On the ribosomal silencing factor RsfS from the Bacteroidota/Chlorobiota group, the nanobody studied here covered a largely hydrophobic surface made of several strands, their neighbouring loops and a helical stretch bearing aromatic side chains.

Target sequence: MPSTPKPLSQPRTRKRATSTPAHALAAQAVDAVLDKKAVDVVVMDMRDVSGVADFFVICTGESDRQIKAVAEAVREQVREASGELPWHTEGLDHLQWVLLDYVDVVVHVFEAEKRAFYDLERLWGDAPSEPVPEGGRAADIALLRRASAAETAG

Starting nanobody: QVQLVESGGGLVQAGGSLRLSCAASGRPLGIAAIGWFRRAPGKEREFVATILWPGGRAFYTDSVKGRFTISRDHAKNTVSLQMNSLRPEDTAVYYCAAVSVGDDPFRESEYGYWGQGTRVTVSA

Predicted complex (target, then binder):
Amino acid sequence: MPSTPKPLSQPRTRKRATSTPAHALAAQAVDAVLDKKAVDVVVMDMRDVSGVADFFVICTGESDRQIKAVAEAVREQVREASGELPWHTEGLDHLQWVLLDYVDVVVHVFEAEKRAFYDLERLWGDAPSEPVPEGGRAADIALLRRASAAETAG
Amino acid sequence: QVQLVESGGGLVQAGGSLRLSCAASGRPLGIAAIGWFRRAPGKEREFVATILWPGGRAFYTDSVKGRFTISRDHAKNTVSLQMNSLRPEDTAVYYCAAVSVGDDPFRESEYGYWGQGTRVTVSA
């Protein structure tokens, strides 16, 4: 049935934002990284401190192979859940810090030493942040709960 | 893709101050750091300072510590180098440069984006 329309950048969205609400997109990314056993998963609410994105999702992989698997899982599961693709991806050649840029949500998959070196969480210290609790999922993150209907388009 | 344009160079007396600015165009989320390198007359280009783009942590070469301050403005996509207590040996062409996520911000050869340079001359 589909055929002609370009997938995601088209009619439902304006050009700078995804059609998927940012809270939902971040939740999909969180669950995807957890499915591949990423550790130290944190969501940061960037809306009041940056004009660049609404949320960061930050996590750690313990090997090059796991970092690649986590990044691929985000891309695949977000596509399956909402049809969204990253506008830009960086870091796949070294697998020490992979960045998936969905415009409203940016996913950072780090190895531990690079995460400590860049220290996004400390240097954005006035952004609200919430770790995923042990054994938890995106649904356990208060920062990602949908507000009332007033937050319609994200 | 990012393009870098420097400004703020000029002639200044020893002991004086200058502020260099580097404007980054585009969406620099794939950039790990933006920094400054300089080439003095007759010398090879050397690292001066860099600031990690997402987190803002700054690093400096020893000879400028305490005198130079690098800072960023994410809203304007600019990086500034405040240069105080300038000395004649700070005379150089100063280049703004950016390194992509995954590359080493301390290795000049890994910086893939470069400005045209701005000249700073410090008179005795």

All structures and outcomes here are model predictions, and experiments might show something different. Residues are numbered sequentially along each chain, without an antibody numbering scheme. Each variant was made from the working design, meaning the best one so far, and compared with it.

## Variant 1: G55N

G55N added a side chain in CDR2, where glycine had only grazed the target's Y118, L123 and W124. With this edit, predicted binding went up, and the variant became the working design.

The asparagine hydrogen-bonded to the backbone of target F117 and Y118 and rested against Y118 and L123. Its short amide probably helped by reaching backbone groups that glycine had left unused.

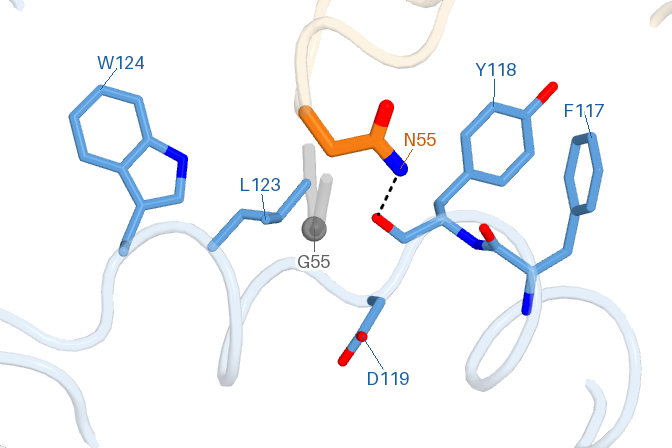
G55N with target F117, Y118, L123 and W124, showing the old residue in gray, the new one in orange and the target's residues in blue. The close-ups each come from a single predicted structure, whose polar contacts are dashed; the text goes by what most predictions agree on, which may be fewer bonds.

## Variant 2: L52V

L52V shortened a CDR2 leucine that lay against target F117 and Y118. The computed result was weaker binding, so leucine stayed.

Valine still touched both aromatic residues. It may have fitted their rings less closely, since the shape of a hydrophobic side chain matters as well as its chemistry.

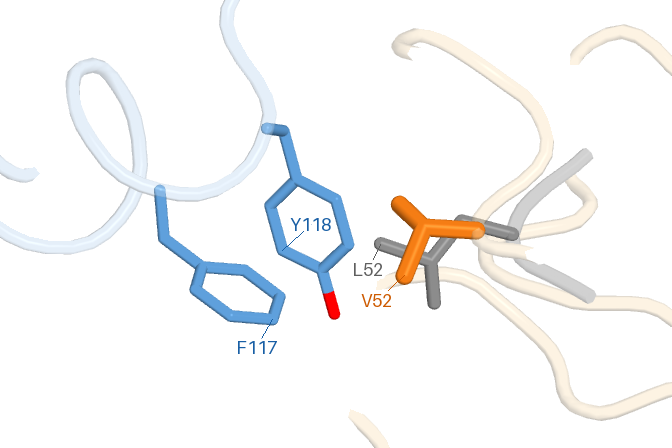
L52V beside target F117 and Y118.

## Variant 3: G102Y

G102Y replaced a CDR3 glycine whose backbone hydrogen-bonded to target H94. The edit was predicted to be highly detrimental to binding and was dropped.

The nanobody could not be placed reliably on the target, leaving no new contacts to interpret. Glycine needs little room and allows unusual backbone angles, and the loop may have depended on either property.

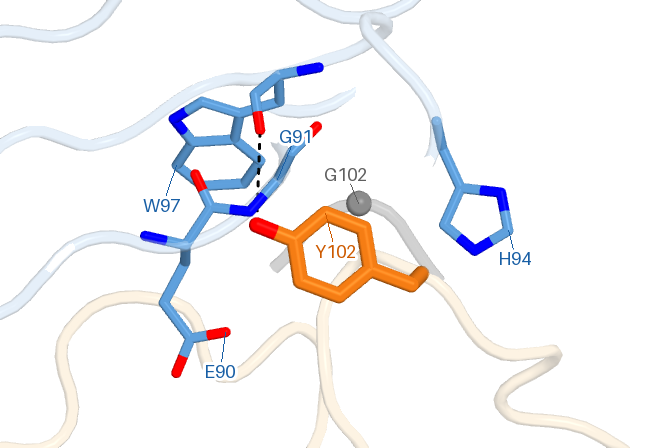
G102Y with target E90, G91, H94 and W97.

## Variant 4: A32V

A32V enlarged a CDR1 alanine that sat against target Y118. It amounted to a downgrade in predicted binding, and alanine was kept.

Valine reached target W97 as well as Y118, but the nanobody shifted. Binder P54 lost a backbone hydrogen bond to target W124, while binder N55 and V101 lost their packing against target L123 and L99, respectively. The extra bulk apparently gained a local contact at the expense of the wider fit.

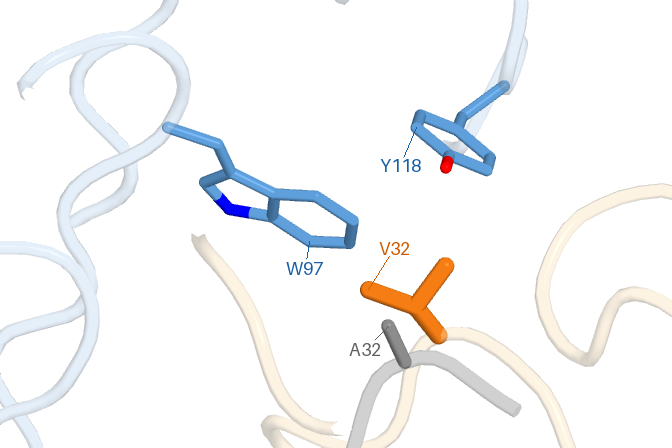
A32V with target W97 and Y118.

## Variant 5: L52F

L52F put an aromatic ring in place of the CDR2 leucine touching target F117 and Y118. When this edit was made, modelled binding went down, and the working design kept its leucine.

Phenylalanine met the same two residues, but the binder moved. Its P54 lost the hydrogen bond to target W124, and its N55 lost both the bond to target Y118 and the contact with L123. With valine also worse, leucine seemed to offer the best size and shape of the three.

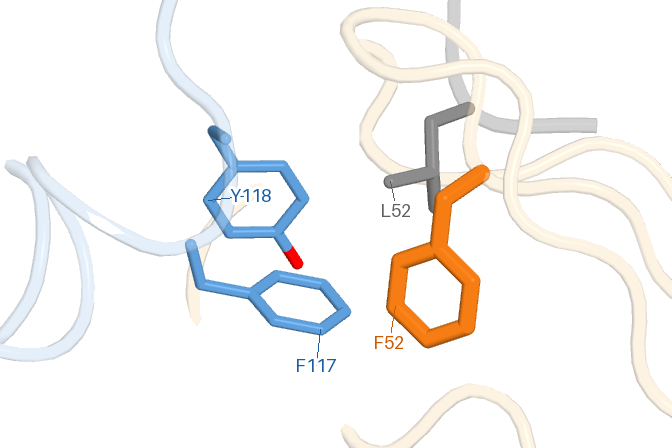
L52F beside target F117 and Y118.

## Variant 6: R27N

R27N removed a CDR1 arginine that formed a salt bridge with target D101, hydrogen-bonded to the backbone of V52 and V103, and leaned on W87. Computed binding was essentially unaltered, and the edit was not carried forward.

Asparagine only brushed target R12 and D101. Binder H74 gained a contact with target L123 as binder N55 lost one, and binder P54 lost its bond to target W124. These contacts did not explain the tie, though exposed polar interactions can be worth little because water competes for them.

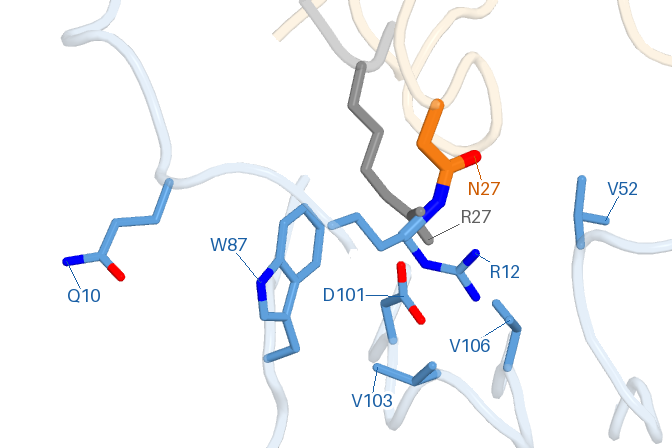
R27N with target R12, V52, W87, D101 and V103.

## Variant 7: V101N

V101N placed a polar amide in CDR3, where valine nestled against E90, W97 and L99 on the target's strands. In this binder, the edit was predicted to be severely detrimental to binding, so valine remained.

No dependable bound arrangement emerged. A plausible reason is that asparagine is costly to strip of water and covers tryptophan and leucine less favorably than valine does.

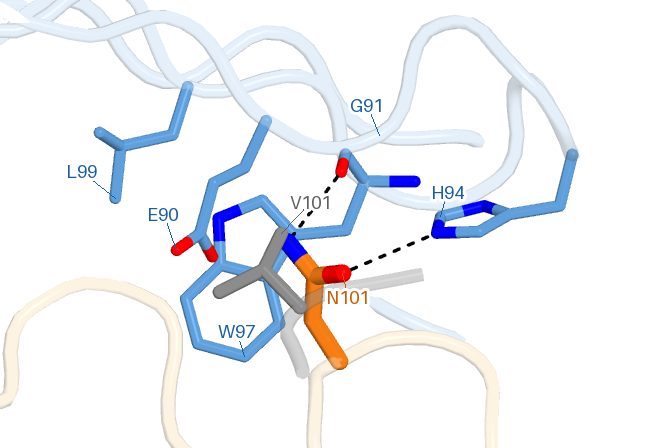
V101N with target E90, H94, W97 and L99.

## Variant 8: L29V

L29V shortened a CDR1 leucine that, in the working design, made only glancing contact with target D101 and V106. This was an upgrade to predicted binding, and it joined G55N in the working design.

Valine settled against target V52 and V106, although binder D103 lost a hydrogen bond to target H94. The compact, branched side chain probably sat more snugly on this nonpolar patch.

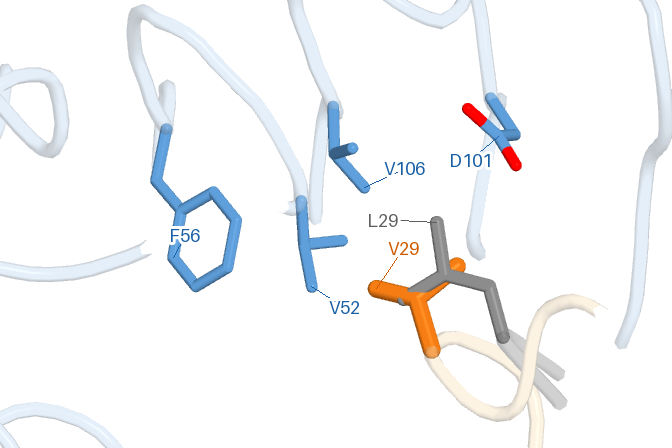
L29V with target V52, F56, D101 and V106.

## Variant 9: G30S

G30S gave a small polar side chain to a CDR1 glycine that skimmed target E90 and L99. With the edit in place, predicted binding stayed put, and glycine was retained.

Serine made similarly faint contact with those residues and with target H88. It seemed to be accommodated without finding a useful partner.

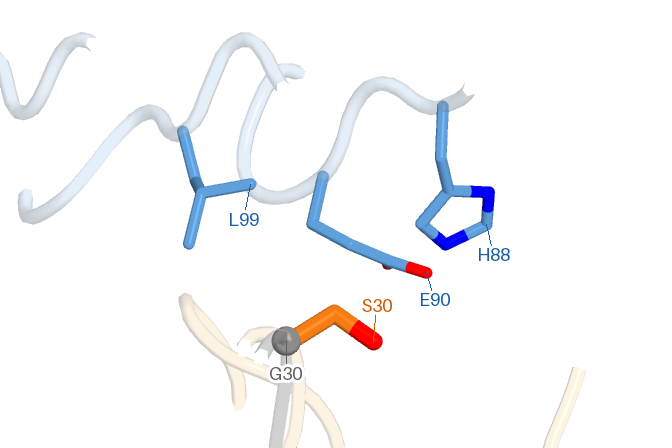
G30S with target H88, E90 and L99.

## Variant 10: P105K

P105K exchanged a CDR3 proline, lightly touching target Y118, for a long, charged residue. The computation gave weaker binding, and the edit was set aside.

Lysine found no lasting contact with the target, and binder R57 no longer lay against target F117. A flexible, charged chain may have suited the edge of this aromatic patch less well than a compact nonpolar one.

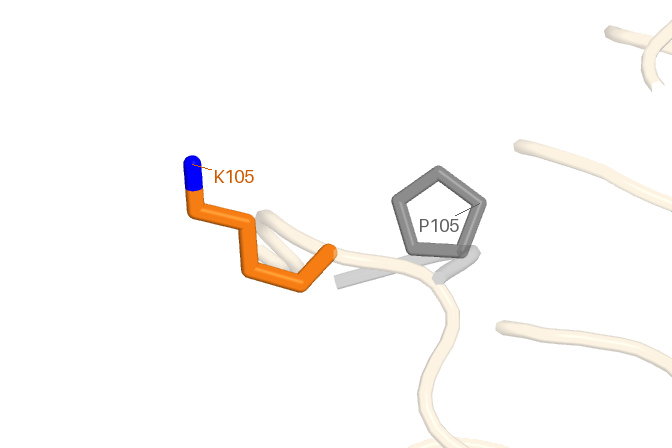
P105K, with the old binder laid onto the new pose and no target residue close enough to draw.

## Variant 11: R57K

R57K kept the positive charge of a CDR2 arginine that rested on target F117. The edit was predicted to be neutral for binding, and arginine stayed in the working design.

Lysine did not engage the target consistently, which suggested that the arginine's contact had contributed little.

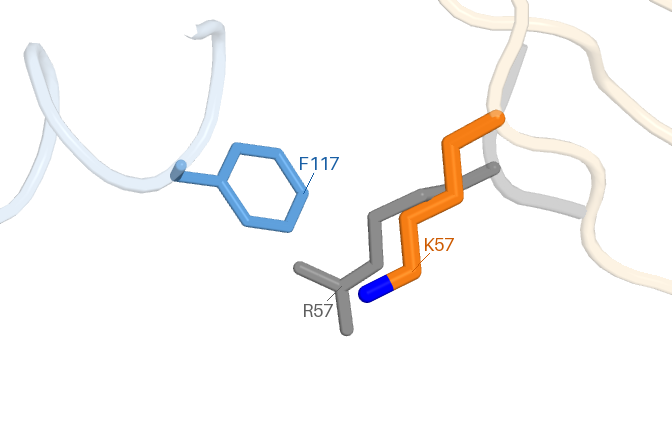
R57K with target F117.

## Variant 12: P28T

P28T replaced a CDR1 proline that had no persistent contact with the target. It counted as an upgrade in modelled binding and was carried forward with G55N and L29V.

Threonine had no persistent contact either, so the contacts did not account for the gain. Removing proline's ring may have let the loop adopt a more favorable shape.

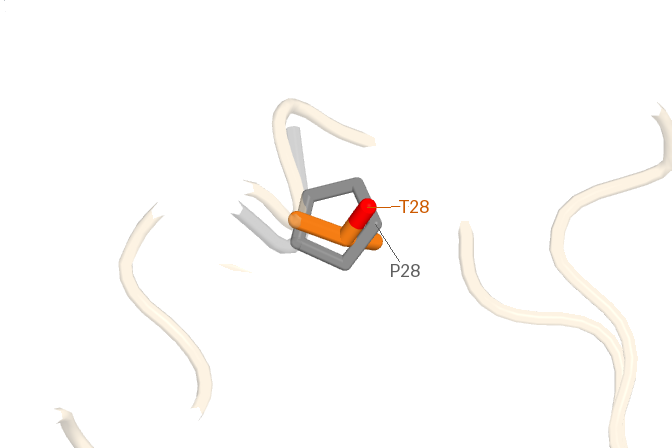
P28T, with no target residue near enough to be drawn.

## Variant 13: G102T

G102T introduced a branched side chain at the CDR3 glycine, which by then lightly touched target G91, H94 and W97. Once the edit was made, predicted binding fell sharply, and glycine was kept.

Threonine pressed against target G91, and binder V29 gained a contact with target L99, so lost contacts were not an evident cause. That tyrosine and the much smaller threonine both fared so badly pointed to a need for glycine's backbone freedom or minimal size.

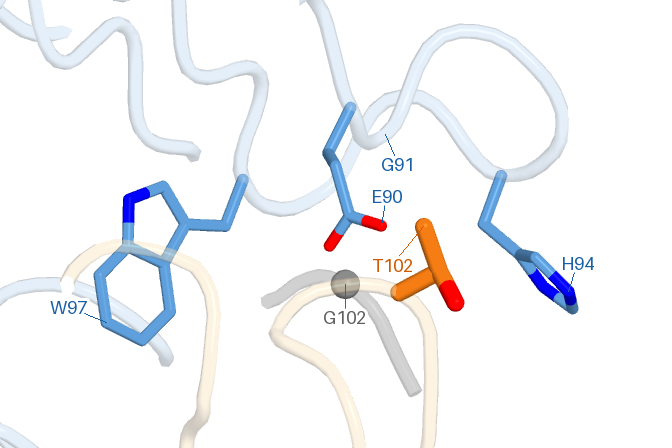
G102T with target E90, G91, H94 and W97.

## Variant 14: P54I

P54I changed a CDR2 proline lying against target Y118 and L120. Computed binding came out weaker, and proline stayed.

Isoleucine kept the contact with target L120 but traded Y118 for W124, to which its backbone also hydrogen-bonded. These gains may not have repaid the loss of the tyrosine contact or of proline's rigidity.

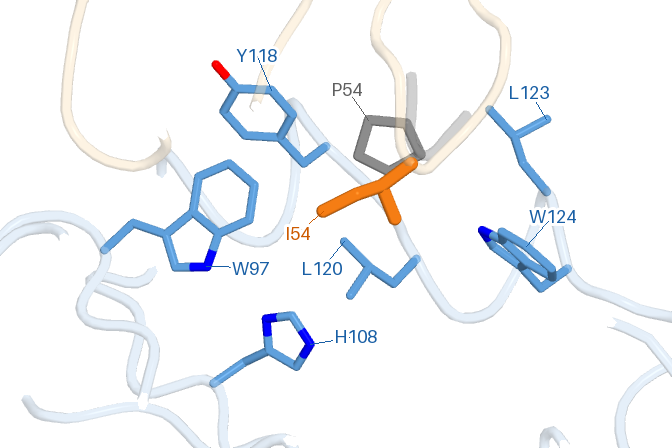
P54I with target Y118, L120, L123 and W124.

## Variant 15: V101N

V101N was tried again, now on a working design carrying L29V and P28T, in which the CDR3 valine still sat against target E90, W97 and L99. The edit was predicted to be detrimental to binding, though less so than before, and was not kept.

Asparagine touched target E90 and W97, bonded to the backbone of W97 and used its own backbone to bond to H94. It gave up target L99, which binder V29 picked up, and binder F59 came away from target F117. The new hydrogen bonds apparently could not replace valine's hydrophobic fit.

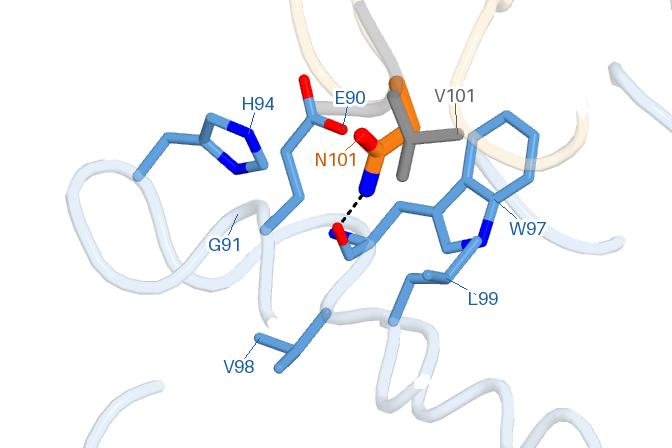
V101N with target E90, H94, W97, V98 and L99.

## Variant 16: P105V

P105V put a small hydrophobic residue in place of the CDR3 proline that grazed target Y118. It proved a neutral edit for predicted binding, and proline was retained.

Valine made fuller contact, with both target F117 and Y118, perhaps offsetting the loss of proline's stiffness. Taken with P105K, this suggested that the position tolerated a compact nonpolar side chain better than a long, charged one.

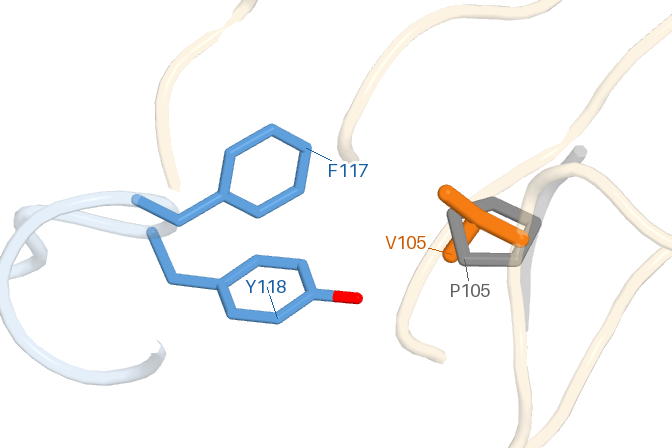
P105V beside target F117 and Y118.

## Variant 17: S100N

S100N lengthened a CDR3 serine in faint contact with target E90. With this edit, computed binding stayed about level, so the working design was unchanged.

Asparagine lay more fully against target E90, but packing against a charged residue without a hydrogen bond probably offered little.

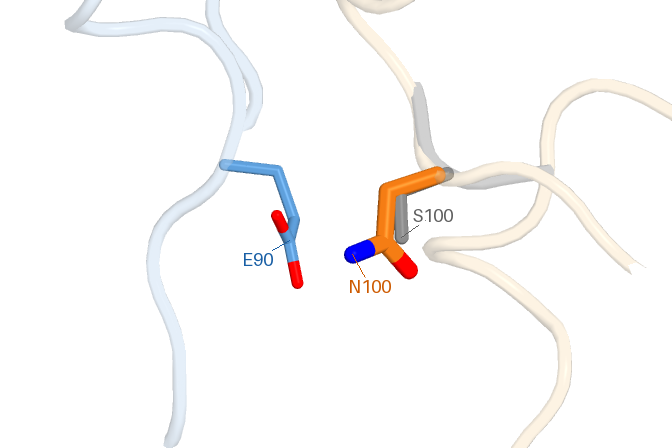
S100N with target E90.

## The resulting design

The best design overall carried P28T, L29V and G55N. Its predicted binding was far better than that of the starting nanobody, and its interface was modelled with confidence.

Best sequence: QVQLVESGGGLVQAGGSLRLSCAASGRTVGIAAIGWFRRAPGKEREFVATILWPNGRAFYTDSVKGRFTISRDHAKNTVSLQMNSLRPEDTAVYYCAAVSVGDDPFRESEYGYWGQGTRVTVSA

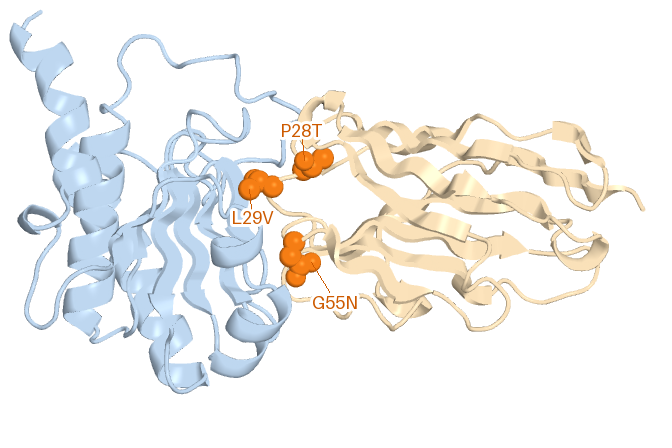
The whole complex, with the target in pale blue, the binder in pale orange and the side chains changed by P28T, L29V and G55N as orange spheres.

## What this target wanted from a binder

The predictions favored closely fitted, mostly nonpolar side chains on two patches. Around the target's helical F117, Y118, L120 and L123, they preferred a small alanine at binder position 32, leucine at 52, proline at 54 and an asparagine at 55 that could bond to the target backbone. Binder F59 and F106 also covered target F117, but neither was edited.

On and beside the target's strands, the predictions favored valine at binder position 101, against target E90, W97 and L99, and valine at 29, against target V52, F56 and V106. They also preferred glycine at binder position 102 and threonine over proline at 28, possibly for reasons of loop shape. Binder positions 27, 30, 57 and 100 each tolerated the one polar replacement tried.

The binder edits to avoid, by these predictions, were a side chain at 102, a polar amide at 101, added bulk at 32, valine or phenylalanine at 52, isoleucine at 54 and lysine at 105.